Side-chain replacements in a minibinder against a response regulatory domain

The target was a response regulatory domain-containing protein from Pseudomonadota.

Target sequence: MTSTPSSTHTDEQEYLYTALVVDDSAAIRKQLELELRSANIKAEFAETGEEALEKSAQKLYDLIFLDVIMPGIDGYEVCRKMRTSKAMKKTPIIMLSGKTSPLDEVQGVIAGASTYLTKPVQPEQFQKTLTRVSKWLTNFAR

Starting binder sequence: MKIEKVKKYFKESLEYAKKNYKDKEDMWWYLAFIVREAMEQMPPSEREELEEAVKEFIKLFYEYRNQ

Backbone model:
């Protein structure tokens, strides 16, 4: 009786974190999926604020990218609602905005956002943000 | 919580961040967290005054970051 050797290591990808990407643009969702995968972060998606609230109520994500302008409820309202959950108190929420102004940043902070990224998302800036998120999650995630 | 104590705390937190962070984005993450803690602890009757204090706090950060 012979048994198959199983000493080979498996190259199955295990993600370090899971992100929710909330944007109604398929191009943005696809871009962020690729960037997140390169940083060992699994991307899950929502196309609307309502879908994002449903998914975040069923699963605790390690970080959230949240488009400001969406049909229906906007990203500021979504962020405010997410922050009413004690489980999401420390979750990084990064706003995605086509324009960034002092007023936009104030609205984001009041809604509970951690920071923002300006669209179009530059890969180098996005990776710097992911590095900062990783520092935050290492210090506060459990 | 008194709004005047929160305003003082914001001012002190900004000065602390100026001294302790080189990267403006690390500074921003710290200050955003300070605001979030204050918003969570303030009673609803104080929310509007707190939001005005946050606006002023962020304006001061912007002036620092752009100067």
């Amino acid at each position: 009786m012979t048994s198959t050797p199983s000493s080979t290591h498996t190259d199955e990808q295990e993600y370090l974190y899971t992100a929710l990407v909330v944007d109604d643009s398929a191009a943005i969702r696809k871009q962020l999926e690729l960037e997140l995968r390169s940083a060992n972060i699994k991307a899950e998606f929502a196309e609307t604020g309502e879908e994002a609230l449903e998914k975040s109520a069923q699963k605790l994500y390690d970080l959230i990218f949240l488009d400001v302008i969406m049909p229906g409820i906007d990203g500021y309202e979504v962020c405010r609602k997410m922050r009413t959950s004690k489980a999401m108190k420390k979750t990084p929420i990064i706003m995605l905005s086509g324009k960034t102004s002092p007023l936009d940043e104030v609205q984001g902070v009041i809604a509970g956002a951690s920071t923002y990224l300006t669209k179009p998302v530059q890969p180098e800036q996005f990776q710097k943000t992911l590095t900062r998120v990783s520092k935050w999650l290492t210090n506060f995630a459990r | 919580m008194k709004i005047e104590k929160v305003k003082k705390y914001f001012k002190e937190s900004l000065e602390y961040a100026k001294k302790n962070y080189k990267d403006k984005e690390d500074m921003w993450w710290y200050l955003a967290f300070i605001v979030r803690e204050a918003m969570e602890q303030m009673p609803p009757s104080e929310r509007e005054e707190l939001e005005e204090a946050v606006k002023e706090f962020i304006k001061l950060f912007y002036e620092y970051r752009n100067q």

All structures and binding effects described here were inferred by computation, not observed in experiments.

The first round tried E40F, which was predicted to diminish binding. Glu40, on the binder's second helix, had rested against the target's Lys89 and formed a salt bridge with it. Phenylalanine has no charge to offer a lysine, so losing that pairing was a plausible cause, although the variant could not be placed on the target with confidence. The starting design remained the parent.

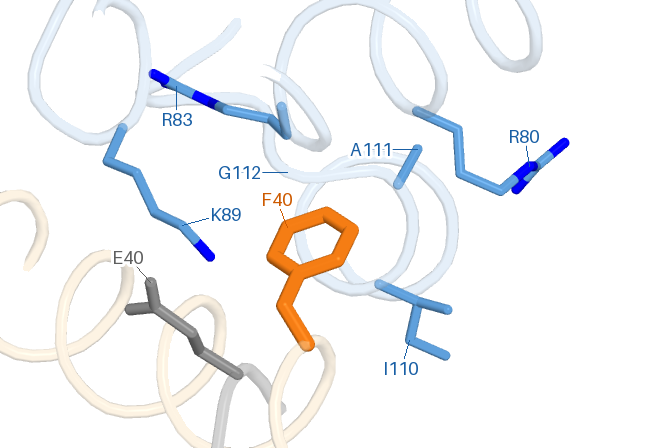
E40F near the target's Arg83, Lys89 and Ile110, with the old side chain in gray, the new one in orange and target residues in blue. Only one of the repeated predictions is pictured each time, with dashes for its possible hydrogen bonds; some don't hold up in repeat predictions, and the text doesn't count them.

With Y62V, on the third helix, predicted affinity was about the same. The tyrosine had lain against the target's Pro102 and Glu105, hydrogen bonding to the latter. Valine only grazed Glu105, while the binder's Ile58 picked up a contact with the target's Val109. The large ring seemed dispensable, but the parent was kept.

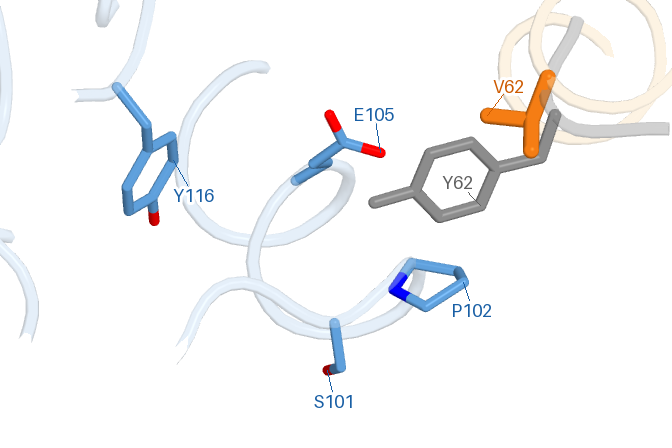
Y62V beside the target's Pro102, Glu105 and Tyr116.

F33M, on the second helix, was also expected to make little difference, and was set aside. Methionine leaned on the target's Trp136 just as phenylalanine had, suggesting that a flexible nonpolar chain could serve here about as well as a ring.

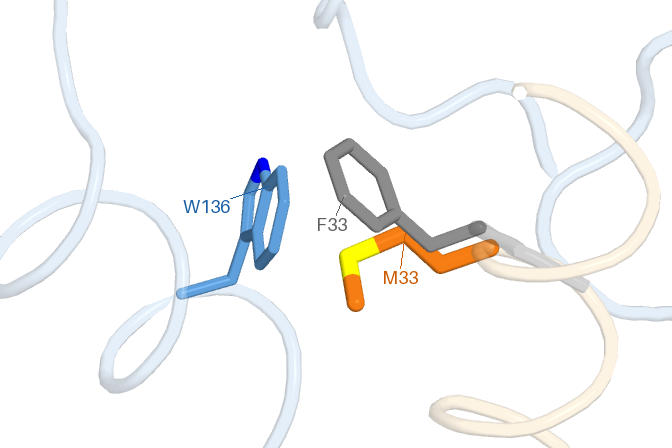
F33M beside the target's Trp136.

K55Q, on the third helix, was disfavored by the calculation and dropped. The lysine had only brushed the target's Val106, and the glutamine variant gave no reliable bound structure. The replacement removed a positive charge, but so faint a contact did not explain the result.

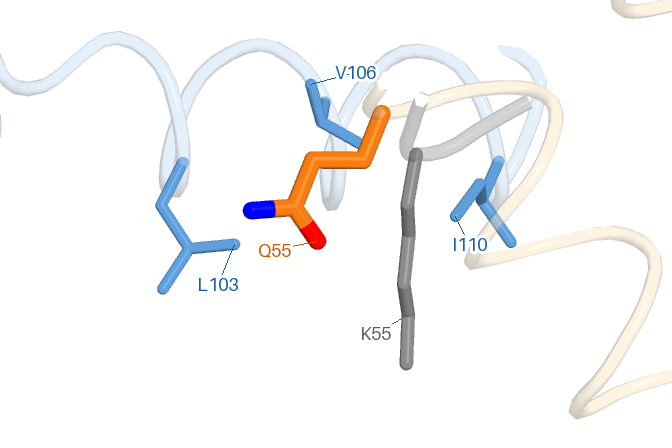
K55Q near the target's Leu103, Val106 and Ile110.

Next came W29F, which was predicted to boost binding. On the second helix, Trp29 had touched the target's Pro92, Ser114, Thr115, Arg132, Val133 and Trp136, and phenylalanine kept all but the proline. The binder's Ala32 now met the target's Ser114, and Arg36 hydrogen bonded to that serine. Meanwhile the binder's Trp28 lost a hydrogen bond to the serine's backbone, and Glu25 lost contact with the target's Arg132. Perhaps the smaller ring let the helix settle better while still covering the nonpolar surface. This design became the parent.

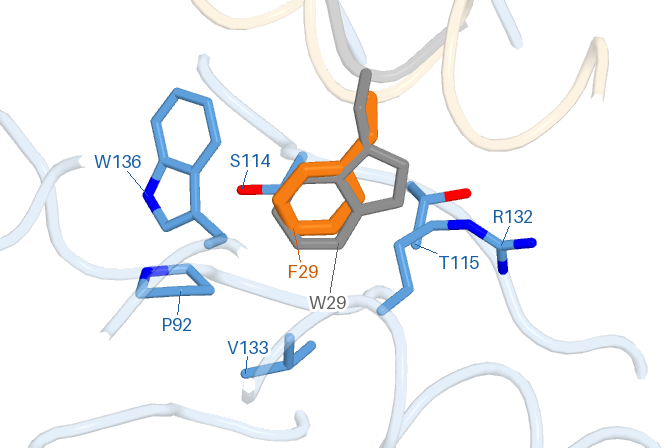
W29F among the target's Pro92, Ser114, Thr115, Arg132, Val133 and Trp136.

One position earlier, W28V was expected to reduce affinity. Tryptophan had covered the target's Glu105, Val109 and Thr115, whereas valine scarcely reached Ser114 and Thr115. Elsewhere, the binder's Asp26 gained a salt bridge to the target's Lys135, but the Asp23 bridge to Arg132 and the Arg36 hydrogen bond to Ser114 disappeared. Valine was probably too short to fill the site, and Trp28 stayed.

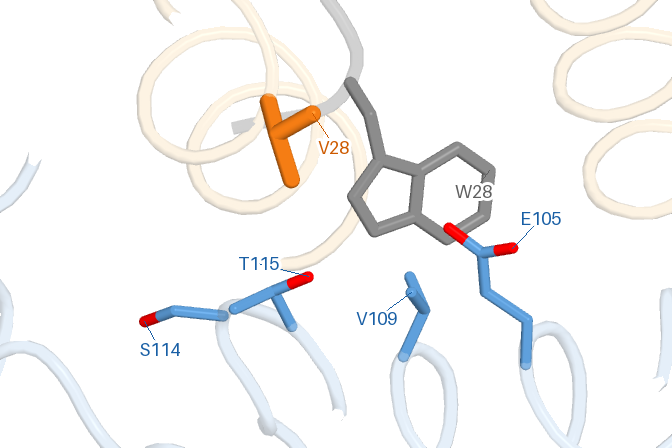
W28V with the target's Glu105, Val109, Ser114 and Thr115.

The following round tried Y62N, and predicted affinity was higher. In this parent, Tyr62 touched the target's Pro102 without hydrogen bonding to Glu105. Asparagine, whose amide can donate to a carboxylate, did make that bond. Given the earlier neutral result with valine, a well-placed polar group appeared more useful here than bulk. Asn62 was carried forward alongside Phe29.

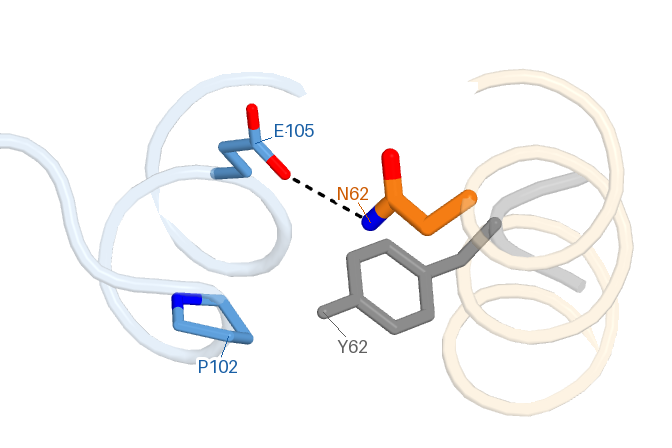
Y62N beside the target's Pro102 and Glu105.

W28F was strongly favored by the calculation and joined the parent. Phenylalanine kept the tryptophan's contacts with the target's Glu105, Val109 and Thr115, giving up a hydrogen bond to the Ser114 backbone that had returned in the preceding design. The binder's Val54 gained contact with the target's Ile110, while Ile58 lost contact with Val109. Taken with the valine result, this suggested a site that needed a ring's reach but accommodated a compact ring best. The contacts alone did not account for so large a gain.

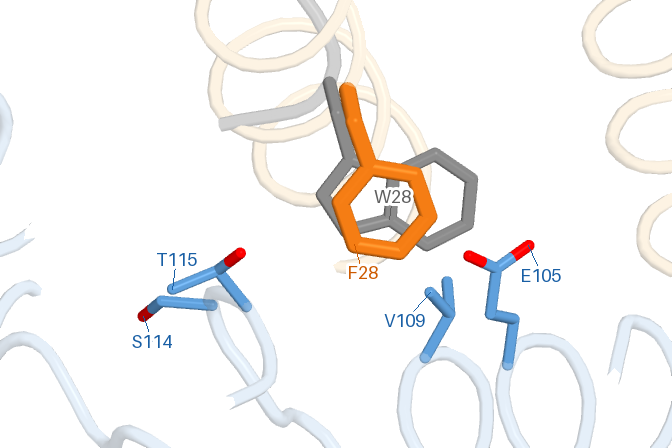
W28F against the target's Glu105, Val109, Ser114 and Thr115.

R36Y, on the second helix, was expected to hurt binding badly. Arg36 had sat close to the target's Arg83, despite their like charges, while touching Gly112 and hydrogen bonding to Ser114 and the Ala113 backbone. Tyrosine instead lay against Arg83 and Lys89 and bonded to the Arg83 backbone. Arginine's hold on the target's loop was apparently worth more than relief from repulsion, and it was retained.

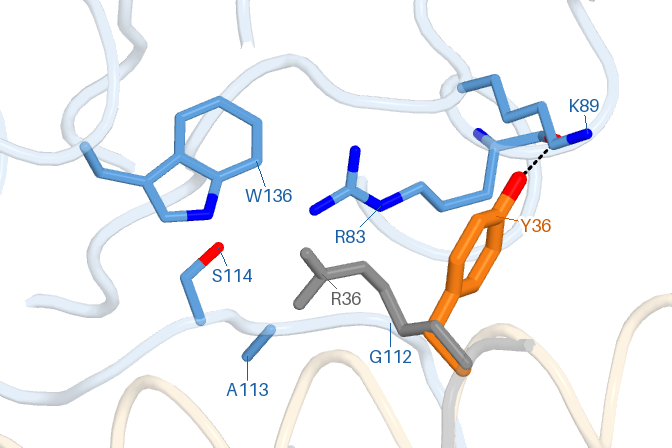
R36Y near the target's Arg83, Lys89, Gly112, Ala113 and Ser114.

With F29D, predicted affinity was far lower, and the replacement was discarded. Phe29 had nestled among the target's Ser114, Thr115, Arg132, Val133 and Trp136. No trustworthy arrangement emerged for aspartate, so its contacts were unknown. A short, charged side chain would presumably leave the valine and tryptophan uncovered and be costly to bury, even with an arginine nearby.

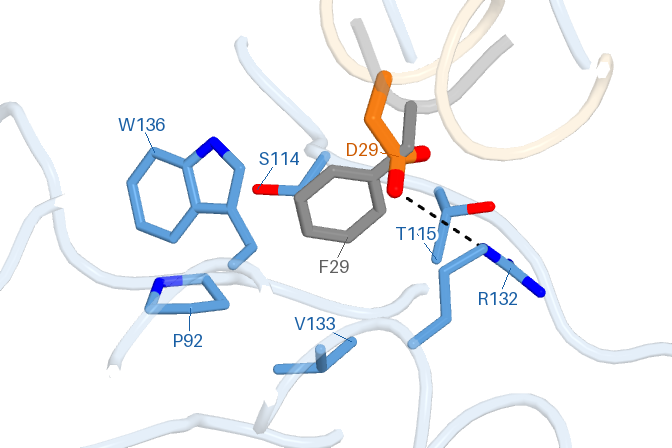
F29D among the target's Ser114, Thr115, Arg132, Val133 and Trp136.

On the third helix, E51M was predicted to diminish binding sharply. Both glutamate and methionine rested against the target's Ile110. A nonpolar side chain might have seemed the natural partner for isoleucine, and the contacts offered no explanation for the drop. Glu51 stayed in the parent.

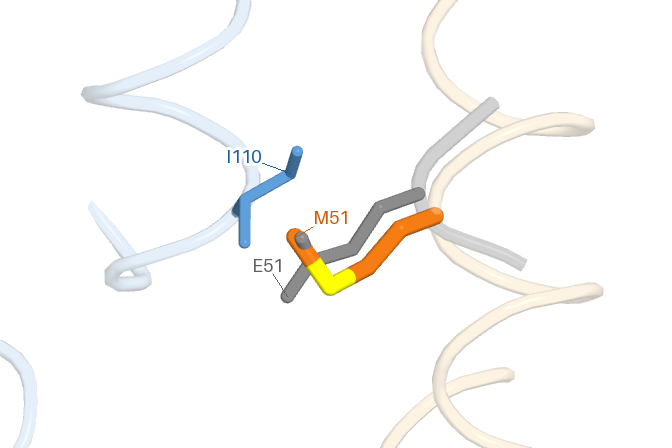
E51M beside the target's Ile110.

M39L left predicted affinity essentially unchanged and was not adopted. From the second helix, leucine met the target's Ile110 as methionine had. The two are nonpolar and similar in size, which probably made them interchangeable here.

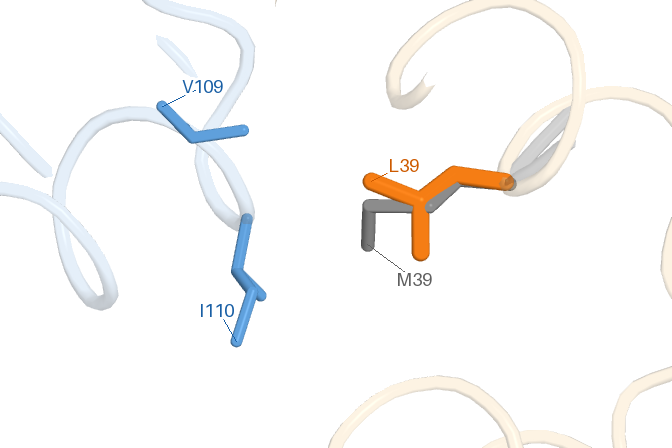
M39L near the target's Val109 and Ile110.

K59F was expected to enhance affinity. Lys59, on the third helix, had made no lasting contact with the target. Phenylalanine reached Pro102, Leu103 and Val106, a nonpolar patch on a target helix, and the binder's Asn62 gained contact with Pro102 as well. Covering more of this water-avoiding surface was the likely benefit, and the design became the parent.

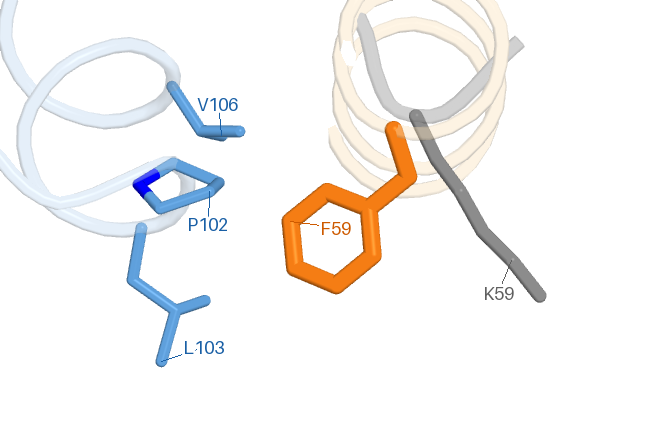
K59F with the target's Pro102, Leu103 and Val106.

The calculation neither favored nor disfavored M27I, so the parent stood. Although position 27 adjoined Phe28 on the binder's second helix, neither methionine nor isoleucine consistently touched the target, which fitted the lack of effect.

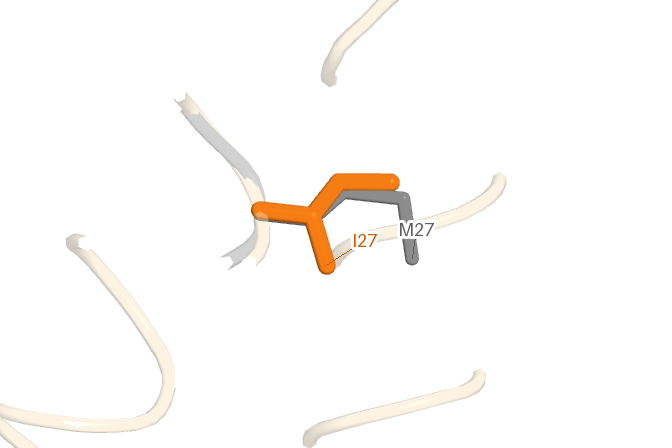
M27I, with no target residue close enough to be drawn.

R36D was predicted to diminish binding and was not kept. An opposite charge might have been expected to suit the target's Arg83, but aspartate made only glancing contact with Arg83, Lys89 and Gly112. The hydrogen bonds to Ala113 and Ser114 vanished, as did the salt bridge from the binder's Glu40 to the target's Lys89. As with tyrosine, the likely problem was the loss of arginine's long reach and hydrogen bond donors.

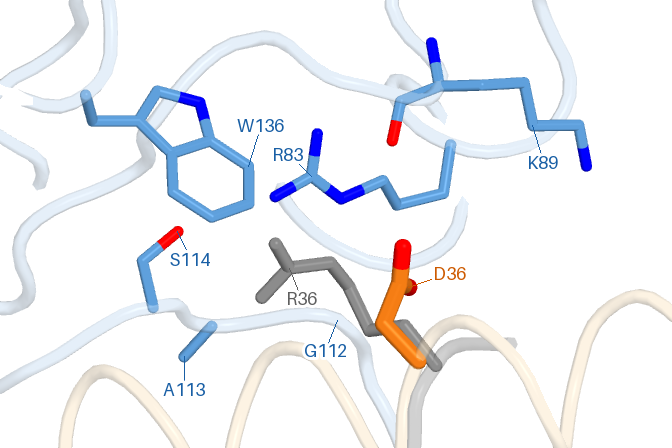
R36D near the target's Arg83, Lys89, Gly112, Ala113 and Ser114.

L50W, on the third helix, was expected neither to help nor to hurt appreciably. Neither leucine nor tryptophan engaged the target steadily, and the binder's Met39 lost its contact with the target's Ile110. The extra bulk added nothing to the interface, and Leu50 remained.

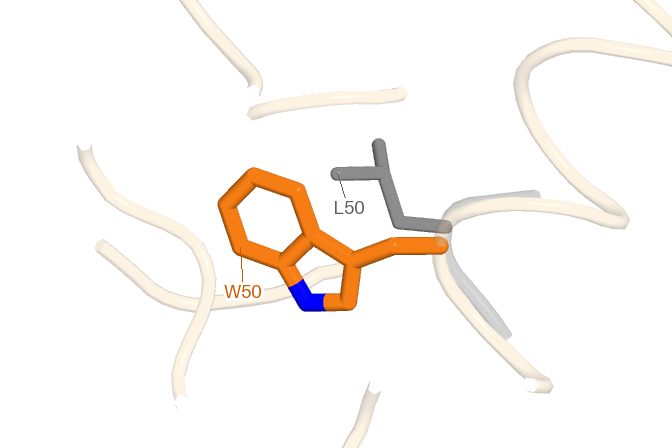
L50W, with no target residue near enough to be shown.

The best design overall was therefore W28F+W29F+K59F+Y62N. Its predicted affinity was far higher than that of the starting design, and its interface was modelled with confidence.

Final binder sequence: MKIEKVKKYFKESLEYAKKNYKDKEDMFFYLAFIVREAMEQMPPSEREELEEAVKEFIFLFNEYRNQ

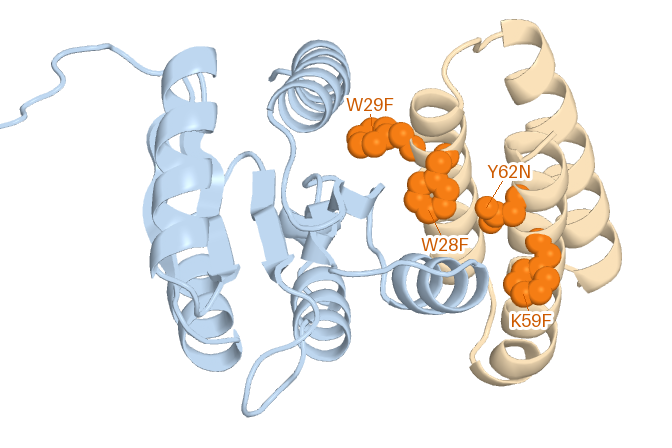
The whole final complex, with the target in pale blue, the binder in pale orange and the side chains that differ from the start as orange spheres.

For this target, the predictions favored compact aromatic rings on the binder's second helix: Phe28 against the target's Glu105, Val109, Thr115 and Tyr116, and Phe29 against the surface around Val133 and Trp136. On the third helix they favored Phe59, covering the target's Pro102, Leu103 and Val106, and the small polar Asn62, hydrogen bonding to Glu105. Binder positions 33 and 39 each accepted another nonpolar side chain, while the replacements at 27 and 50, away from the interface, made little difference.

The predictions also favored keeping several charged binder residues. Arg36 held the target's loop at Ala113 and Ser114, Glu40 paired with the target's Lys89, and Glu51 and Lys55 were preferred to their replacements for reasons that remained unclear. Salt bridges from the binder's Asp23 and Asp26 to Arg132, and from its Arg65 to Glu105, completed the interface but were never tested directly. The changes to avoid, by these calculations, were shrinking position 28 to valine, putting an acid at 29, and giving up the hydrogen bonds at 36 or the salt bridge at 40.